# Mutating a nanobody against a Salinispora NLP/P60 protein

The nanobody covered a proline-rich stretch near the N-terminus of the Salinispora NLP/P60 protein, the short strand after it, and one face of a helix with its neighbouring loops. Every structure and binding outcome here came from computation, not experiment.

Target sequence: MGGDGGVGRPGGDPPTIPPGFTLPGHTPTPVIVAVRWALAQVGTPYVFGGDCTSPHSGGAARQCDCSSLMQKAYGAAGFQLPRTTRDQVHAGTAVSDATAIRPGDLIFIPGSEGTVARPRHVGMAIGSGLIVQAPETGDVVKTSELSAWTDRIAAIRRIVPQ

Starting nanobody: QVQLQESGGGLVQAGGSLRLSCAASGRFAYIFIWGWYRQAPGKEREFVATINLYGSTLYADSVKGRFTISRDNAKNTVYLQMNSLKPEDTAVYYCAAFIESTDPDTLGVTFKEYWGQGTQVTVSS

Folding the sequences together gives this model.
Amino acid sequence: MGGDGGVGRPGGDPPTIPPGFTLPGHTPTPVIVAVRWALAQVGTPYVFGGDCTSPHSGGAARQCDCSSLMQKAYGAAGFQLPRTTRDQVHAGTAVSDATAIRPGDLIFIPGSEGTVARPRHVGMAIGSGLIVQAPETGDVVKTSELSAWTDRIAAIRRIVPQ
Amino acid sequence: QVQLQESGGGLVQAGGSLRLSCAASGRFAYIFIWGWYRQAPGKEREFVATINLYGSTLYADSVKGRFTISRDNAKNTVYLQMNSLKPEDTAVYYCAAFIESTDPDTLGVTFKEYWGQGTQVTVSS
């Protein structure tokens, strides 16, 4: 029950080197661990329903979808998240609006098959106006501009108490 | 400061082989992604190959089956083995990397792209 195909682009573009960003010096260690883990998956294929347990060497079922990437990234940091976007949208504590986003926050949007009330896509804020996500079938785990999501944000959740 | 240094370029006859290397130096924690790109005269820089931290690779269609990217994490070095070279492979080849380091002033953790200065590969017919 991961992402539902996101923004859709057949075949995907070749991977590029991601743009830079900085996690501030006071960023909680578990957030740094989660961000590092998610970035290590950049370039691996998106697979709807994949559990993200072996994104590099496993078959398709072991690759990441939008919510399994979040689950495994925070799992590496010692925080257990539910498997699906539907349940992750209730994890941690709410962040009131986009101006309060911090690195590590989970950002939920409707996606192609969802609504504001039932968002179907999730990514992780990493700072400097960027997110890391597994976007859709035919694409790979990548960093993306948060600005493309700003008008569509359904929820923001902070997993690590700060 | 992190620096990338390419080596191994040169002149080679069509059908021949070259191996490019690129080493990272300076203070850093992890090199998440290595990449090779190339730019022929009068053309835009184009993607050749990437390899991520776990060894997963991607290649441009024009080089699949002929080029192999690999990395040696102990030496902080990426390689591009280029076989069955063609005149159209002539270009300046650039290595690139996405690298984690700690900013000594702010103690922030920085993830940043770095590029080498390029090495010329010329394939004669």

Numbering runs sequentially along each chain and follows no antibody scheme. Each variant was made from, and compared with, the best design so far.

## G to D at position 108

G108 in CDR3 only grazed target residues T22 to G25. With aspartate, predicted affinity increased, and the mutation was kept. D108 rested against target T22 and P24 and hydrogen-bonded to the G25 backbone, while binder E113 gained contact with target I17. The added side chain probably engaged a loop that glycine could hardly reach.

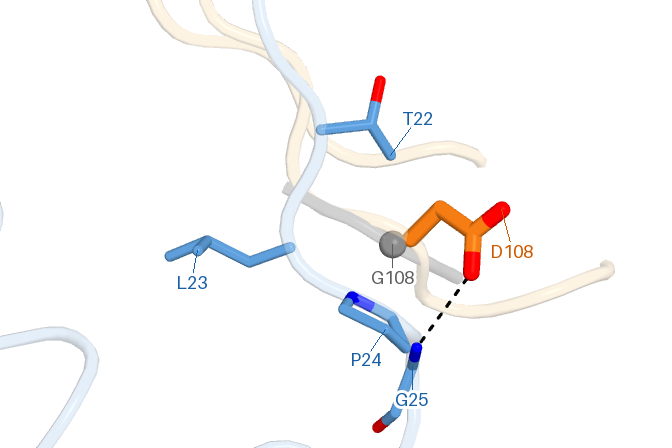
G to D at position 108, with the old residue gray, the new one orange and target T22, L23, P24 and G25 blue. Each close-up shows one of several predicted models, with close polar atoms joined by dashes; some don't hold up in repeat predictions, and the text doesn't count them.

## L to Y at position 58 and F to L at position 111

L58 in CDR2 lay against target P15. F111 in CDR3 made a backbone hydrogen bond with target F21 and packed against F21, L23 and L39. Predicted affinity decreased sharply, and the pair was dropped. No reliable pose emerged, and neither mutation could be blamed alone.

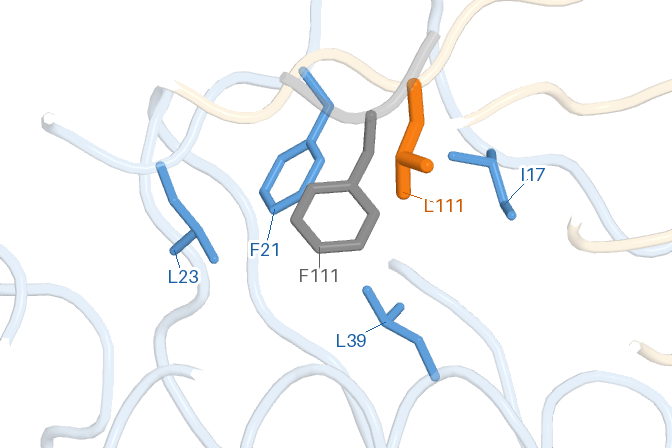
F to L at position 111, with target I17, F21, L23 and L39.

## F to Q at position 111

This time only the ring lying against target F21, L23 and L39 was replaced. The mutation was predicted to be strongly deleterious, so F111 stayed. The pose was again uncertain, but both results at this position fit a hydrophobic patch that needs a large aromatic side chain.

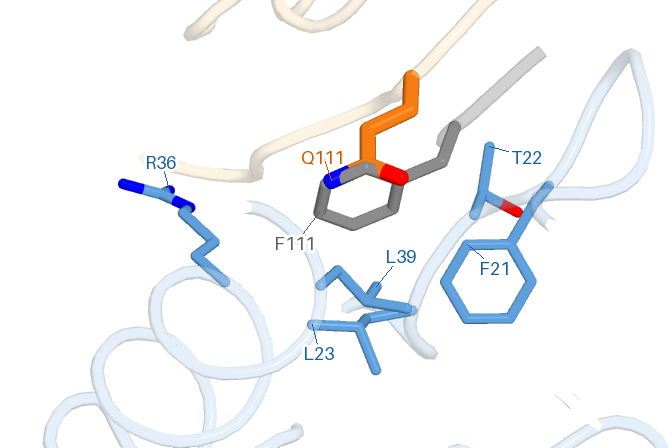
F to Q at position 111, with target F21, T22, L23, R36 and L39.

## Y to R at position 54

Y54 in CDR2 touched target A40 and H56. Predicted affinity was essentially unchanged, and tyrosine stayed. R54 kept only the H56 contact, while binder A96 met target I17. The ring appeared dispensable in this background.

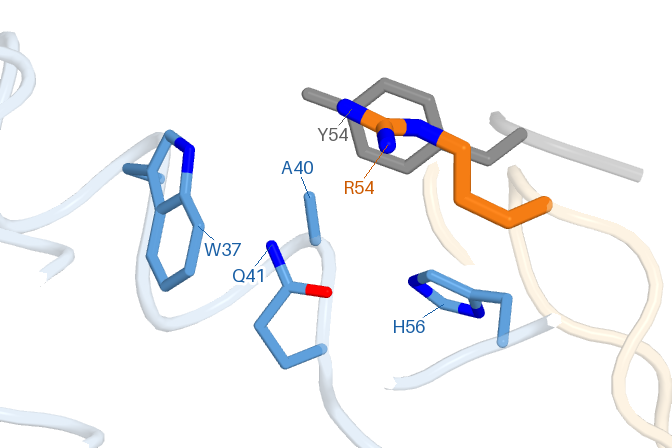
Y to R at position 54, with target W37, A40, Q41 and H56.

## E to T at position 113

E113 in CDR3 leaned on target I17. Threonine was predicted to be beneficial and was carried forward. It touched the same residue, although binder T110 lost its hydrogen bond to target T22 in this model. A small, uncharged side chain may suit the nonpolar I17 better than a carboxylate.

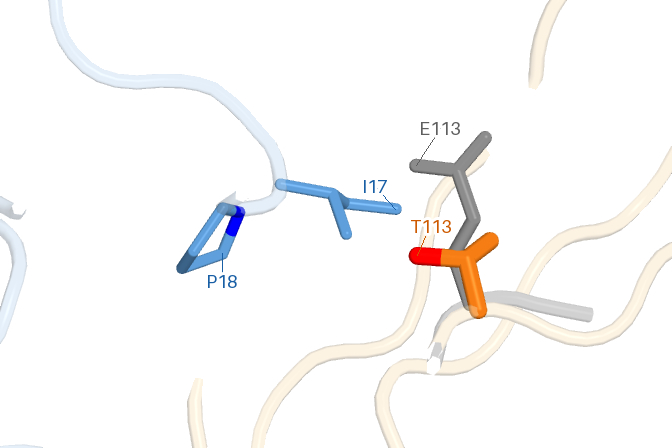
E to T at position 113, with target I17 and P18.

## F to I at position 32 and L to G at position 107

F32 in CDR1 covered R36, L39 and A40 on the target helix, while L107 in CDR3 brushed target G25. Together the mutations increased predicted affinity, and both were kept.

Binder I32 retained R36 and A40, and G107 remained peripheral. Binder I33 reached target A40, and framework Y37 hydrogen-bonded to target T16. Binder N52 traded hydrogen bonds with target H56 and the V42 backbone for one to the A40 backbone, while binder Y54 left H56. A smaller residue 32 may have let the loops resettle on the helix, though neither mutation was tested alone.

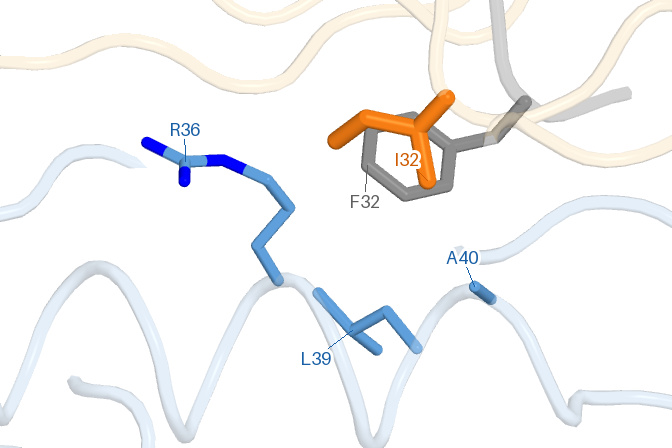
F to I at position 32, with target R36, L39 and A40.

## S to Q at position 56

S56 in CDR2 sat against target H56. Glutamine was predicted to be neutral and was not adopted. It hydrogen-bonded to target Q41 and touched P55 and H56, but binder L58 lost target T44. The gains and the loss may have cancelled.

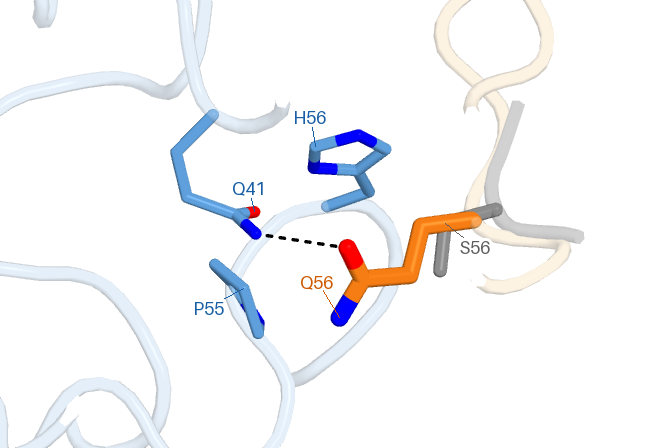
S to Q at position 56, with target Q41, P55 and H56.

## V to A at position 109

V109 in CDR3 formed a main-chain hydrogen bond with target L23. Alanine left predicted affinity about level, and valine stayed. That bond survived, although the one from binder T110 to target T22, present in the best design so far, was lost. Position 109 probably contributed mainly through its backbone.

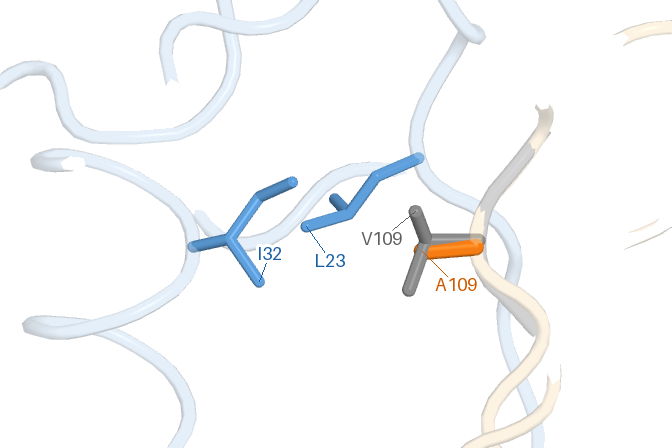
V to A at position 109, with target L23 and I32.

## F to L at position 98

F98 in CDR3 rested on target P18 and L39. Predicted affinity hardly moved, so phenylalanine remained. L98 only skimmed those residues, and binder F47 lost target T16. However, binder I32 and F111 picked up target L39 and V35 respectively, perhaps compensating.

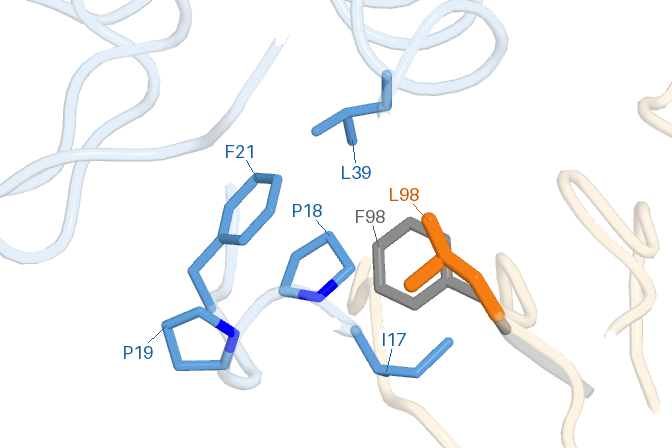
F to L at position 98, with target I17, P18, P19, F21 and L39.

## Y to F at position 54

By now, binder Y54 lay against target W37 and A40. Removing its hydroxyl was predicted to be neutral, and the variant was set aside. F54 made the same contacts, suggesting that the hydroxyl added little.

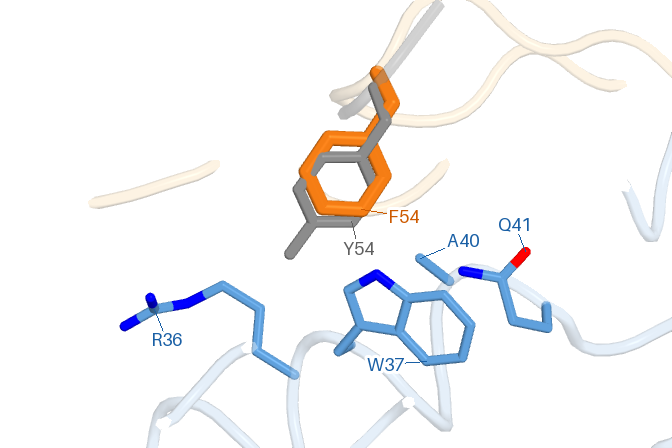
Y to F at position 54, with target R36, W37, A40 and Q41.

## N to I at position 52

N52 in CDR2 touched target A40 and hydrogen-bonded to its backbone. Predicted affinity held steady, and asparagine stayed. I52 packed against target A40 and H56, while binder L58 lost target T44. Nonpolar contact may have made up for the missing hydrogen bond.

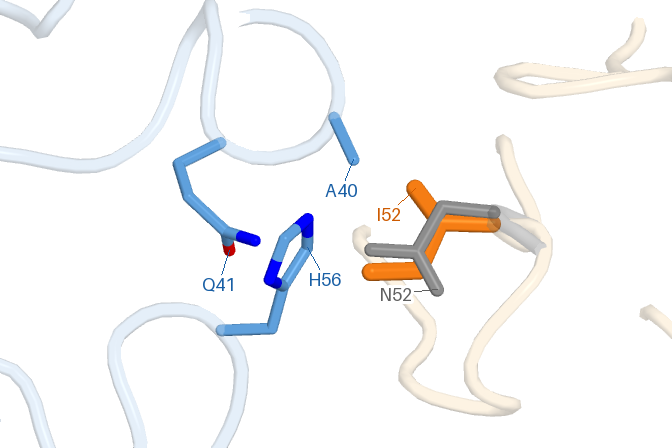
N to I at position 52, with target A40, Q41 and H56.

## I to F at position 32 and V to T at position 109

Binder I32 contacted target R36 and A40, and V109 paired with the backbone of target L23. Predicted affinity decreased, and neither mutation was kept.

T109 preserved the pairing, and F32 regained target L39. Binder N52 and Y54 returned to target H56, while the binder lost the I33 contact and N52 hydrogen bond with A40, plus the Y37 bond to T16. This reversal of the earlier rearrangement points toward the bulk of F32, but a cost from threonine cannot be excluded.

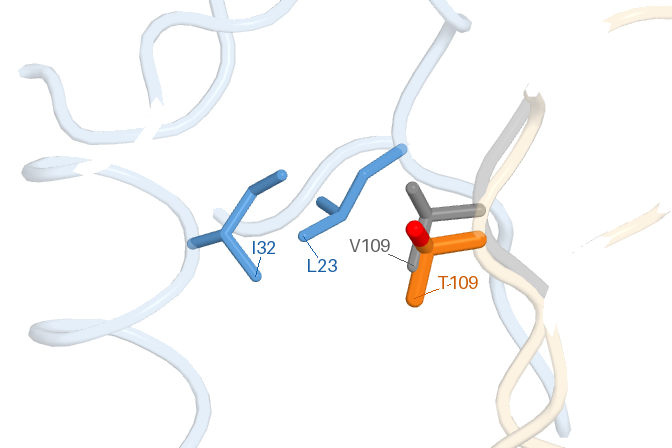
V to T at position 109, with target L23 and I32.

## I to L at position 33 and Y to R at position 54

I33 in CDR1 touched target A40, and binder Y54 touched W37 and A40. The combination brought a large decrease in predicted affinity and was discarded. L33 merely grazed target T16 and P18, and R54 scarcely reached W37. Binder L58 lost target T44 and H56, though binder I32 gained L39. Since arginine had been tolerated earlier, the cause could have been leucine, the changed surroundings of position 54, or both.

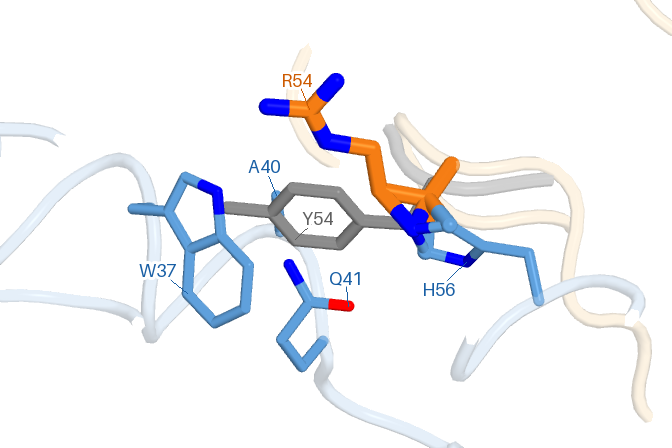
Y to R at position 54, with the old binder laid onto the new pose beside target W37, A40, Q41 and H56.

## T to I at position 110

T110 in CDR3 hydrogen-bonded to target T22. The mutation was predicted to be neutral, and threonine remained. I110 made only glancing contact with target F21 and T22, so the bond was probably worth little.

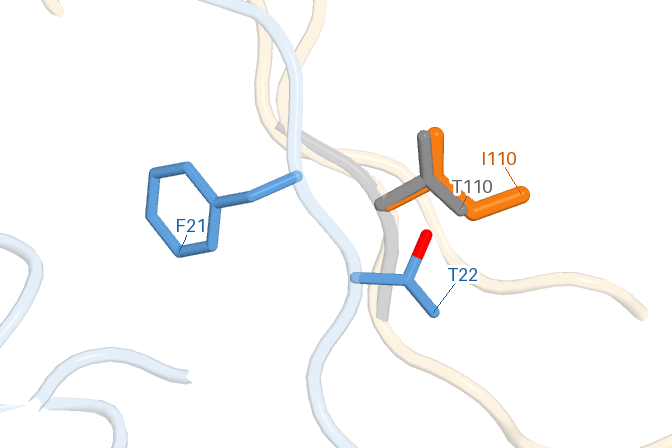
T to I at position 110, with target F21 and T22.

## L to E at position 53

L53 in CDR2 lay along target R36. Glutamate decreased predicted affinity and was rejected. E53 still touched R36, as binder F111 now did, but formed no salt bridge. Partly burying an unpaired charge may explain the cost.

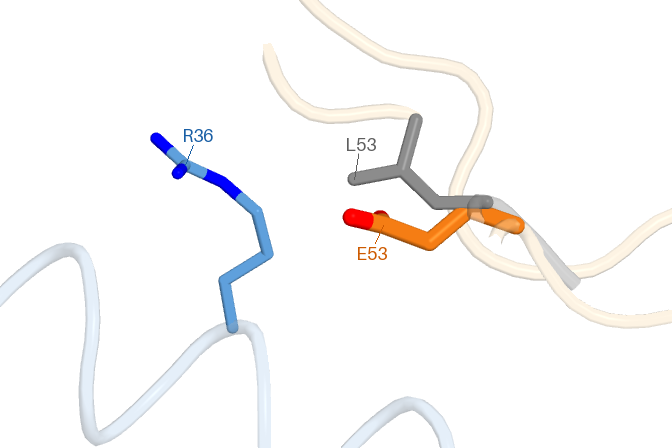
L to E at position 53, with target R36.

## E to L at position 100

E100 in CDR3 formed a salt bridge with target R36. Leucine was predicted to be deleterious, so glutamate stayed. L100 packed against R36, binder F111 gained target V35 and R36, and binder L58 lost T44. The extra packing apparently could not replace the charge pair.

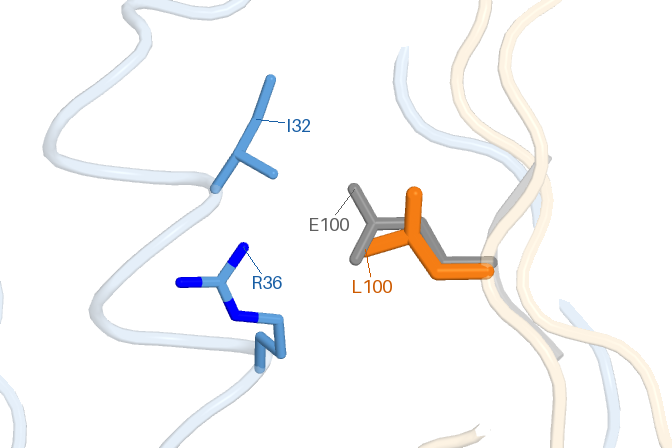
E to L at position 100, with target I32 and R36.

## The final design and what the target favored

The best design overall combined F to I at position 32, L to G at position 107, G to D at position 108 and E to T at position 113. Its predicted affinity was far above that of the start, and its interface was modelled with confidence.

Final nanobody: QVQLQESGGGLVQAGGSLRLSCAASGRFAYIIIWGWYRQAPGKEREFVATINLYGSTLYADSVKGRFTISRDNAKNTVYLQMNSLKPEDTAVYYCAAFIESTDPDTGDVTFKTYWGQGTQVTVSS

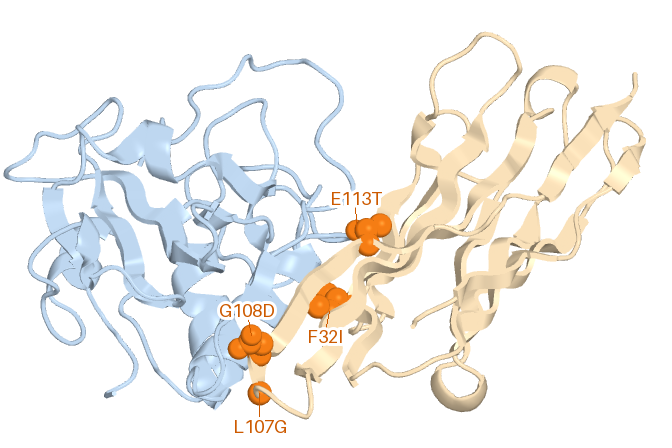
The final complex, with the target pale blue, the binder pale orange and side chains that differ from the start as orange spheres.

Along the target's strand, the predictions favored backbone pairing through binder positions 109 and 111, with phenylalanine at 111 covering target F21, L23 and L39. On either side, they favored aspartate at 108 and threonine over glutamate at 113.

On the helix, they favored binder E100 as the charged partner of target R36, with nonpolar L53 alongside. Isoleucines at 32 and 33 also seemed to suit this face, though that evidence came from paired mutations. Binder positions 52, 54, 56, 98, 109 and 110 each tolerated single substitutions without predicted gain. The models argued against a polar residue at 111, an acid at 53, removing the acid at 100, and combining L33 with R54.